# Designing a minibinder against vimentin

The target is listed as vimentin from Enterobacteriaceae, possibly a single domain.

Target sequence: MTRAYFGELQASIEQDINQPVRQEIDAFFCAFREKVEQLRNTLIQSSEDHKRDQQAQERLTRRLQALNERVPELITDSKALREELETML

Starting binder: LRRSATRALALVFRARAGAGTRRGERELREAKRLLDEVAAELRRRGSPEALRAARRVERIRRTARDIYERMKEL

Backbone model:
């Protein structure tokens, strides 16, 4: 998923979810991006441990990929739930 | 119902920012409690729309927990 896609998704959620939920979603995306970049920088800067950390790098990659798949699912379900509750009255 | 769902969703996203902290654990527990209440009310309504929404609430709860645990590991 691209950064532009996440930005567009954030704007769409603002239209469909009240402001407190939007604020928390914005904070989540910021924290998520920062944490991912921090971990990548830590791995890149340890060149002497590169071969010993290859398994750790593979595990990190799998964890980031799993998160990348799950976060859009949560956002999509949250938007759909809001729409369902609005029409249910 | 709508207010409870909105608060639960806000807590779900907020808890991720504090994953691994006492605050994050507290926020996720409260979100789970609210989602369970919303799902129970939807099941009591029993309409096809309500039952579909209840299943979505259950999926949200599971996905939220999974993301939270993965954020803790990072």
């Amino acid at each position: 998923m691209t950064r532009a896609y996440f930005g567009e998704l954030q704007a769409s959620i603002e239209q469909d979810i009240n402001q407190p939920v939007r604020q928390e979603i914005d904070a989540f995306f910021c924290a998520f991006r920062e944490k991912v970049e921090q971990l990548r920088n830590t791995l890149i800067q340890s060149s002497e441990d590169h071969k010993r950390d290859q398994q750790a790098q593979e595990r990190l990659t799998r964890r980031l990929q799993a998160l990348n798949e799950r976060v859009p699912e949560l956002i999509t379900d949250s938007k759909a739930l809001r729409e369902e509750l609005e029409t249910m009255l | 119902l709508r207010r409870s769902a909105t608060r639960a969703l806000a807590l779900v996203f907020r808890a991720r920012a504090g994953a691994g902290t006492r605050r994050g654990e507290r926020e996720l527990r409260e979100a789970k409690r609210l989602l369970d209440e919303v799902a129970a009310e939807l099941r009591r309504r029993g309409s096809p729309e309500a039952l579909r929404a209840a299943r979505r609430v259950e999926r949200i709860r599971r996905t939220a927990r999974d993301i939270y645990e993965r954020m803790k590991e990072l």

All structures and outcomes here are computer predictions, and none has been measured in a laboratory.

## Near the target's C-terminal end

Problem. Binder E49 and E73, both in helix 3, graze target M88 and R63 respectively. What's the likely effect of E49R with E73D?

Solution. No real change in binding is predicted, so the starting design remains the incumbent, the best so far. R49 rests against target M88 and hydrogen-bonds to T87, while D73 forms a backbone hydrogen bond with target R63. Such bonds may gain little because they replace bonds to water.

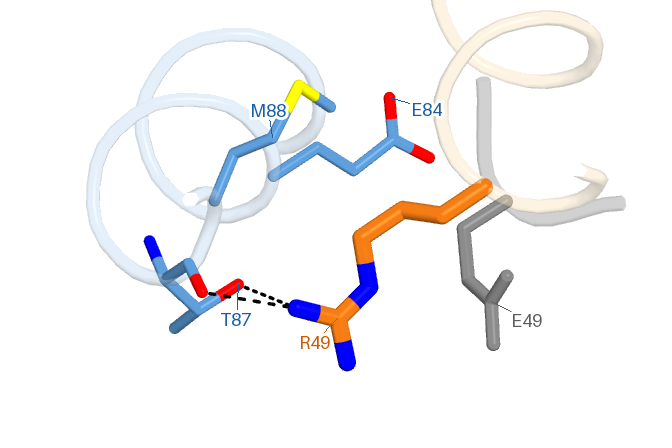
E49R near target E84, T87 and M88, with the old side chain gray, the new one orange and target residues blue. In every panel, a dashed line is a polar contact in that particular model; some don't hold up in repeat predictions, and the text doesn't count them.

Problem. L1, at the binder's tip, lies against target L85. Would the binder bind better or worse after L1V?

Solution. Neither: predicted binding is similar, and the incumbent stays. The shorter valine only brushes L85, suggesting that this contact contributes little.

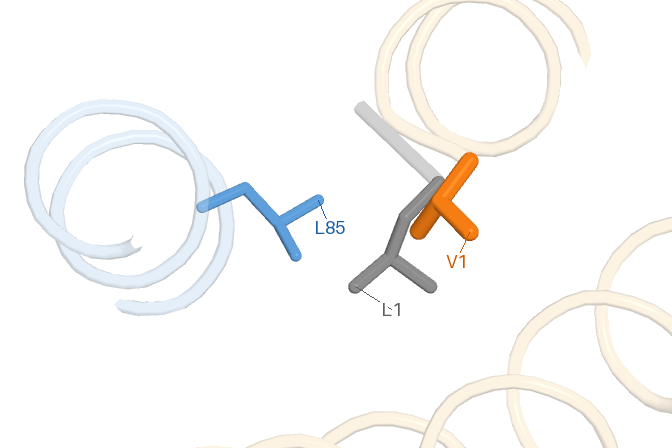
L1V beside target L85.

Problem. Binder E49 makes only glancing contact with target M88. How does E49D change affinity?

Solution. It probably leaves predicted affinity unchanged, and the swap is dropped. Aspartate keeps both the charge and the faint contact. Elsewhere, binder R70 loses touch with target A66 at no evident cost.

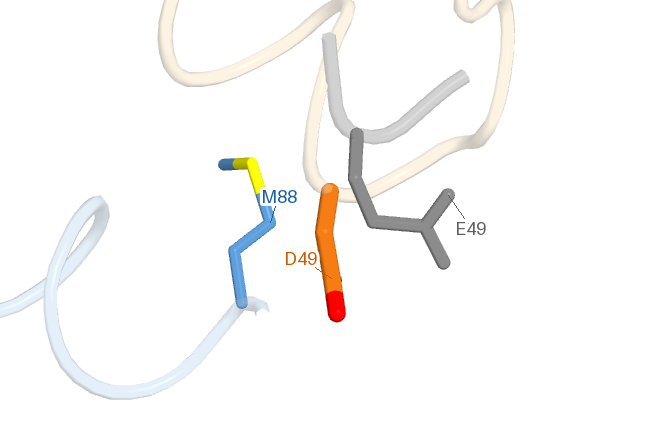
E49D beside target M88.

Problem. Binder A50, in helix 3, sits against target M88. With A50R, is binding tightened or loosened?

Solution. Seemingly neither, in the prediction, so A50 stays. Arginine still meets M88, although binder L1 slips off target L85. Position 50 appears open enough to take a long side chain.

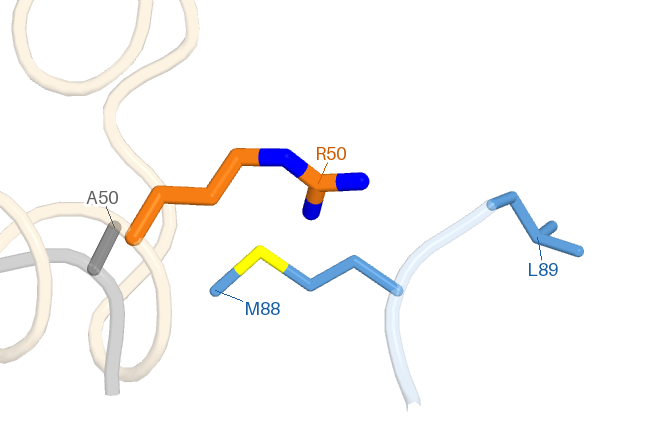
A50R with target M88 and L89.

## Along the target's A66 to M88 stretch

Problem. Binder R2, in helix 1, touches target E86. Binder I60, in helix 3, nestles against target L74, D77 and L81. What's the likely effect of R2M with I60F?

Solution. A large loss in binding is predicted, and the variant is discarded. It cannot be placed reliably on the target, so its contacts are unknown. A rigid ring may crowd the space that isoleucine fills, but R2M could share the blame.

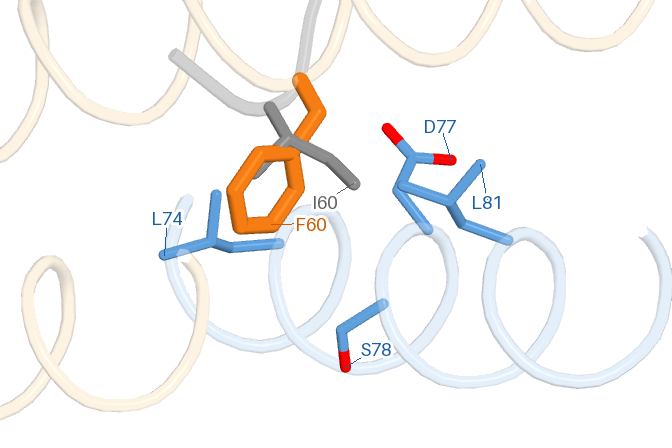
I60F among target L74, D77, S78 and L81.

Problem. Binder A5, in helix 1, skims target L85, while binder I60 touches target L74, D77 and L81. Would the binder bind better or worse after A5I with I60N?

Solution. Worse, the prediction says, and the incumbent holds. The binding geometry is again uncertain. Polar asparagine would be a poor partner for the leucines. Both variants at position 60 hint that it needs a well-fitting aliphatic side chain, though neither isolates it.

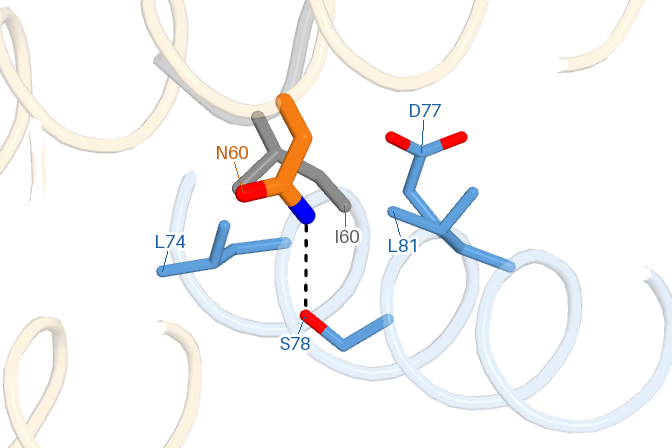
I60N among target L74, D77, S78 and L81.

Problem. Binder R70, late in helix 3, leans on target A66 and L67. How does R70I change affinity?

Solution. It probably raises predicted affinity, and this variant becomes the incumbent. I70 touches the same residues, while binder M71 loses target F32, so the contacts do not explain the gain. Removing a positive charge near target R63 and R70 may help in this setting.

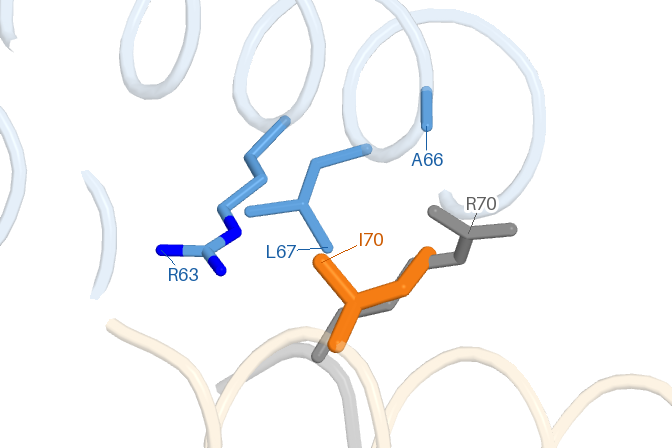
R70I near target R63, A66 and L67.

Problem. In the incumbent, L9 in helix 1 contacts target S78, and R45 in helix 2 grazes target M88. With L9Y and R45I, is binding tightened or loosened?

Solution. Greatly loosened, by the look of the prediction, so both swaps are dropped. No dependable arrangement of the complex emerges. Tyrosine may be too bulky for leucine's space, though R45I is not tested separately.

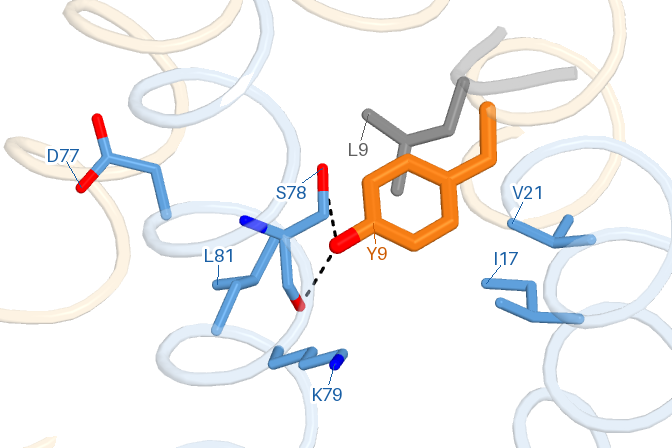
L9Y near target V21, S78 and L81.

Problem. Binder L42, in helix 2, touches target M88. Binder R56, in helix 3, lies along target A80 and L81 and forms salt bridges with D77 and E84. What's the likely effect of L42I with R56F?

Solution. A large loss in binding is predicted, and the incumbent stands. The variant's placement is unresolved. Phenylalanine cannot pair with acidic side chains, which makes R56F the likelier cause, although isoleucine's different branching could also matter.

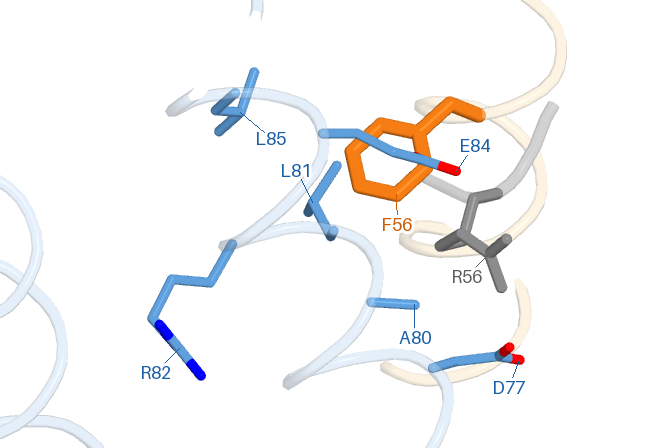
R56F, with the variant laid onto the earlier design's pose, near target D77, A80, L81 and E84.

Problem. Binder L9 rests on target S78, and binder A50 on target M88. Would the binder bind better or worse after L9Q with A50E?

Solution. Apparently worse, as modelled, so neither swap is kept. Q9 still touches S78 and adds a hydrogen bond to its backbone, while E50 still meets M88. Position 50 tolerated arginine, so the lost hydrophobic side chain at position 9 is the stronger suspect, but glutamate's opposite charge cannot be ruled out.

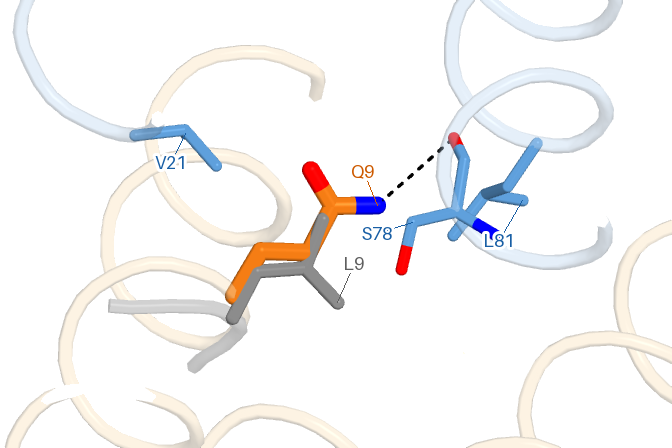
L9Q with target V21, S78 and L81.

## Around helix 3 and the binder's loops

Problem. Binder A53, in helix 3, lightly touches target L81, E84 and M88. How does A53V change affinity?

Solution. Predicted affinity is probably unchanged, and the incumbent remains. Valine presses against target E84, and binder I70 picks up target R63. Extra hydrophobic bulk may earn little against a charged partner.

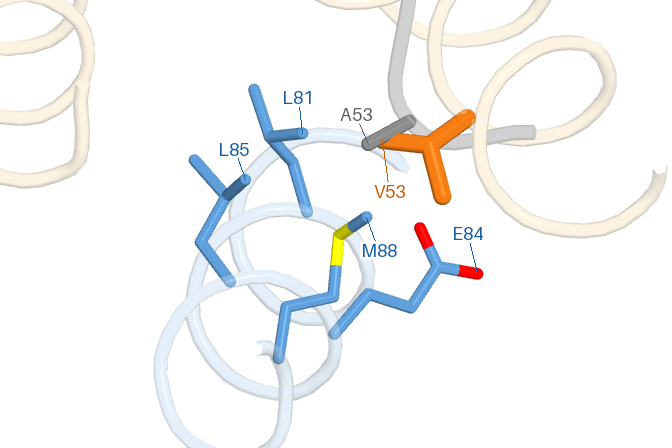
A53V near target L81, E84, L85 and M88.

Problem. Binder R52, in helix 3, has no lasting contact with the target. With R52K, is binding tightened or loosened?

Solution. Seemingly neither, as computed, so R52 stays. Lysine keeps the positive charge and only just reaches target E84, probably too loosely to matter.

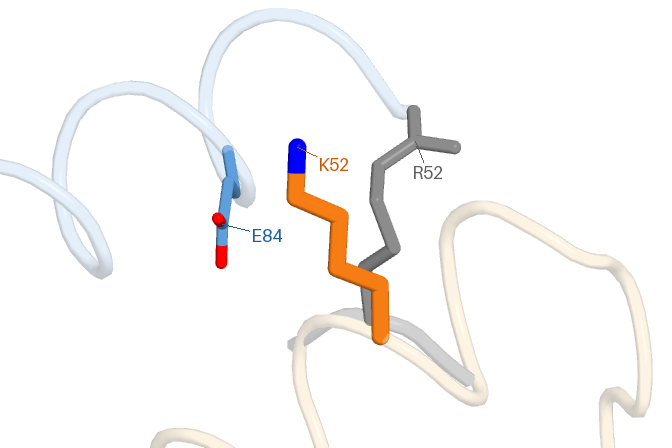
R52K near target E84.

Problem. Binder T21 sits in the loop after helix 1, without steady target contact. What's the likely effect of T21S?

Solution. No real change in binding is predicted, and the swap is set aside. Serine is similarly small and polar, and it also stays clear of the target. Binder V12 loses its contact with target L74 without apparent penalty.

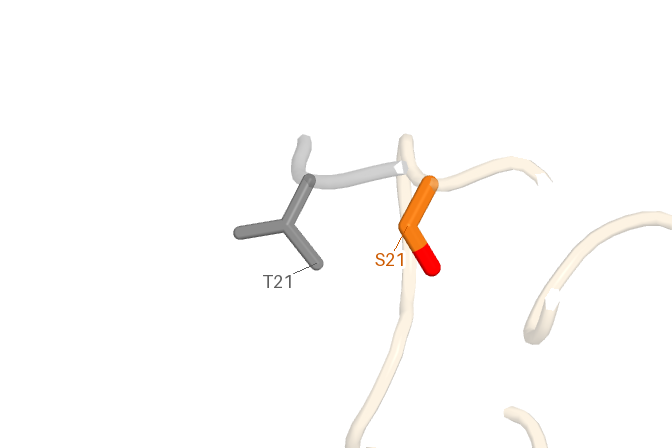
T21S, with no target residue close enough to be drawn.

Problem. Binder R59, in helix 3, forms a salt bridge with target D77. Would the binder bind better or worse after R59F?

Solution. Worse, according to the prediction, so R59 is retained. The ring lies against D77 but cannot balance its charge. Because this swap comes alone, it is good evidence that the salt bridge matters.

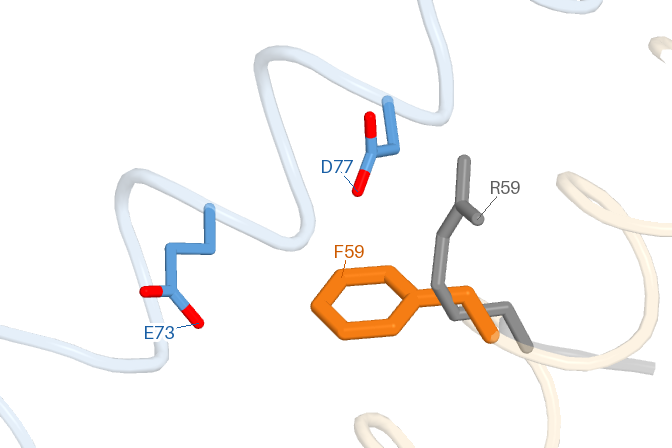
R59F near target E73 and D77.

Problem. Binder E49 still only grazes target M88. How does E49Y change affinity?

Solution. It probably leaves predicted affinity where it was, and the incumbent is kept. Tyrosine lies across target E84 and M88 and hydrogen-bonds to T87. With arginine, aspartate and tyrosine all making little difference, position 49 looks too peripheral for added contacts to count.

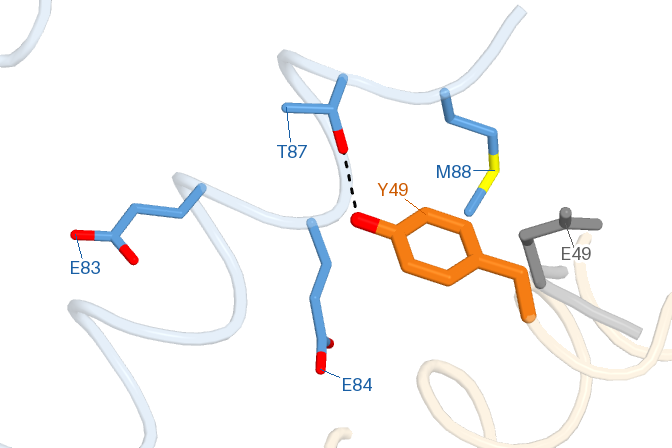
E49Y with target E83, E84, T87 and M88.

Problem. Binder A5 brushes target L85. L74, the binder's last residue, tucks against target K35, L39 and R63. With A5D and L74Q, is binding tightened or loosened?

Solution. Loosened, by the look of the model, and both swaps are rejected. Q74 keeps only a faint touch on target R63. D5 lies against target L85, and binder I70 gains a backbone hydrogen bond to target R63. Losing the terminal leucine's hydrophobic contacts is a plausible cause, but so is placing a charge against L85.

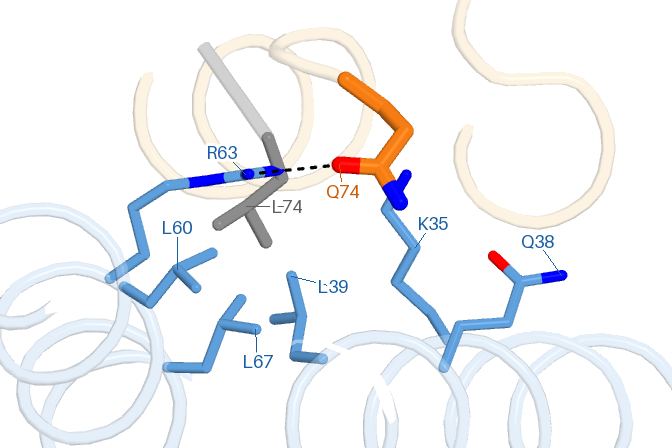
L74Q near target K35, L39, R63 and L67.

## Around target V21, F28 and R70

Problem. In the binder's helix 1, T6 touches target I17 and V21, and R16 rests on target F28. What's the likely effect of T6I with R16A?

Solution. A gain in binding is predicted, and both swaps join R70I in the new incumbent. I6 now contacts target N18, and A16 still meets F28. Binder A10, A17 and I70 gain contacts with target V21, F28 and R63 respectively. Less polar side chains may let helix 1 settle closer to this hydrophobic surface, though neither swap can be credited alone.

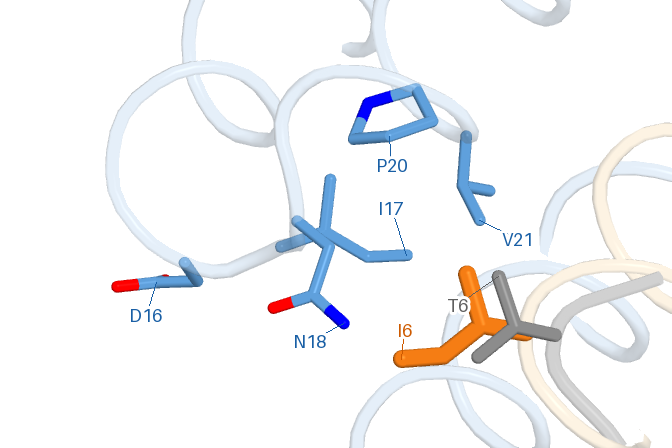
T6I near target I17, N18, P20 and V21.

Problem. In helix 3, binder I67 contacts target F28, R70, V71 and L74, while binder I70 contacts target R63, A66 and L67. Would the binder bind better or worse after I67V with I70R?

Solution. Better, in the prediction, and this variant becomes the incumbent. V67 gives up target F28 but keeps its other partners. The restored binder R70 keeps target A66 and L67, despite sitting close to the like charge of target R70. Binder L74 gains target L67, while binder L1, A53 and I60 lose target L85, E84 and L74 respectively.

These contacts do not readily explain the gain. The smaller valine may let the helix reseat, but it is not tested alone. Since R70I helped earlier, the preference at position 70 may depend on its neighbors.

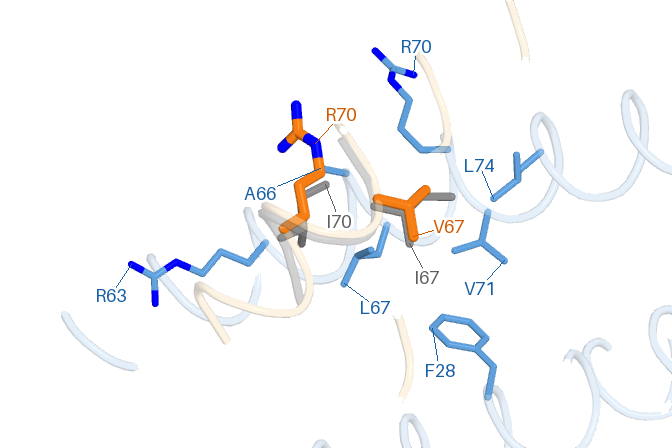
I67V and I70R near target F28, A66, L67, R70, V71 and L74.

## The whole interface

The best design overall carries T6I, R16A and I67V, with position 70 back to arginine. It is predicted to bind far better than the starting binder, and its modelled interface is confident.

Final binder: LRRSAIRALALVFRAAAGAGTRRGERELREAKRLLDEVAAELRRRGSPEALRAARRVERIRRTARDVYERMKEL

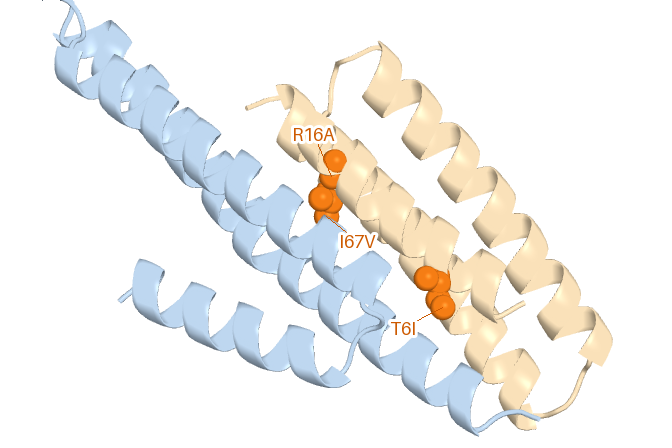
The final complex, with the target pale blue, the binder pale orange and side chains that differ from the start as orange spheres.

The predictions favor hydrophobic side chains along the binder's helices 1 and 3. In helix 1, that means leucine at 9 against target V21 and S78, and isoleucine at 6 together with alanine at 16. Binder F13, never swapped, spans target V21, I25, F28, L74 and I75. In helix 3 and the tail, binder I60 meets target L81, V67 meets target V71 and L74, and M71 and L74 cover the patch around target F32 and L67.

The predictions also favor charge pairing beside this surface: binder R59 with target D77 and, less directly tested, binder R56 with target D77 and E84. The untested binder D66 pairs with target R70. Binder position 70 can take isoleucine or arginine, depending on context.

They argue against aromatic rings in place of the arginines at 56 and 59, aromatic or polar replacements at 9 and 60, and a polar residue at 74, although only R59F among these is tested alone. The swaps tried at binder positions 1, 21, 49, 52, 53 and 73, along with A50R, offer little predicted benefit, even when they add contacts.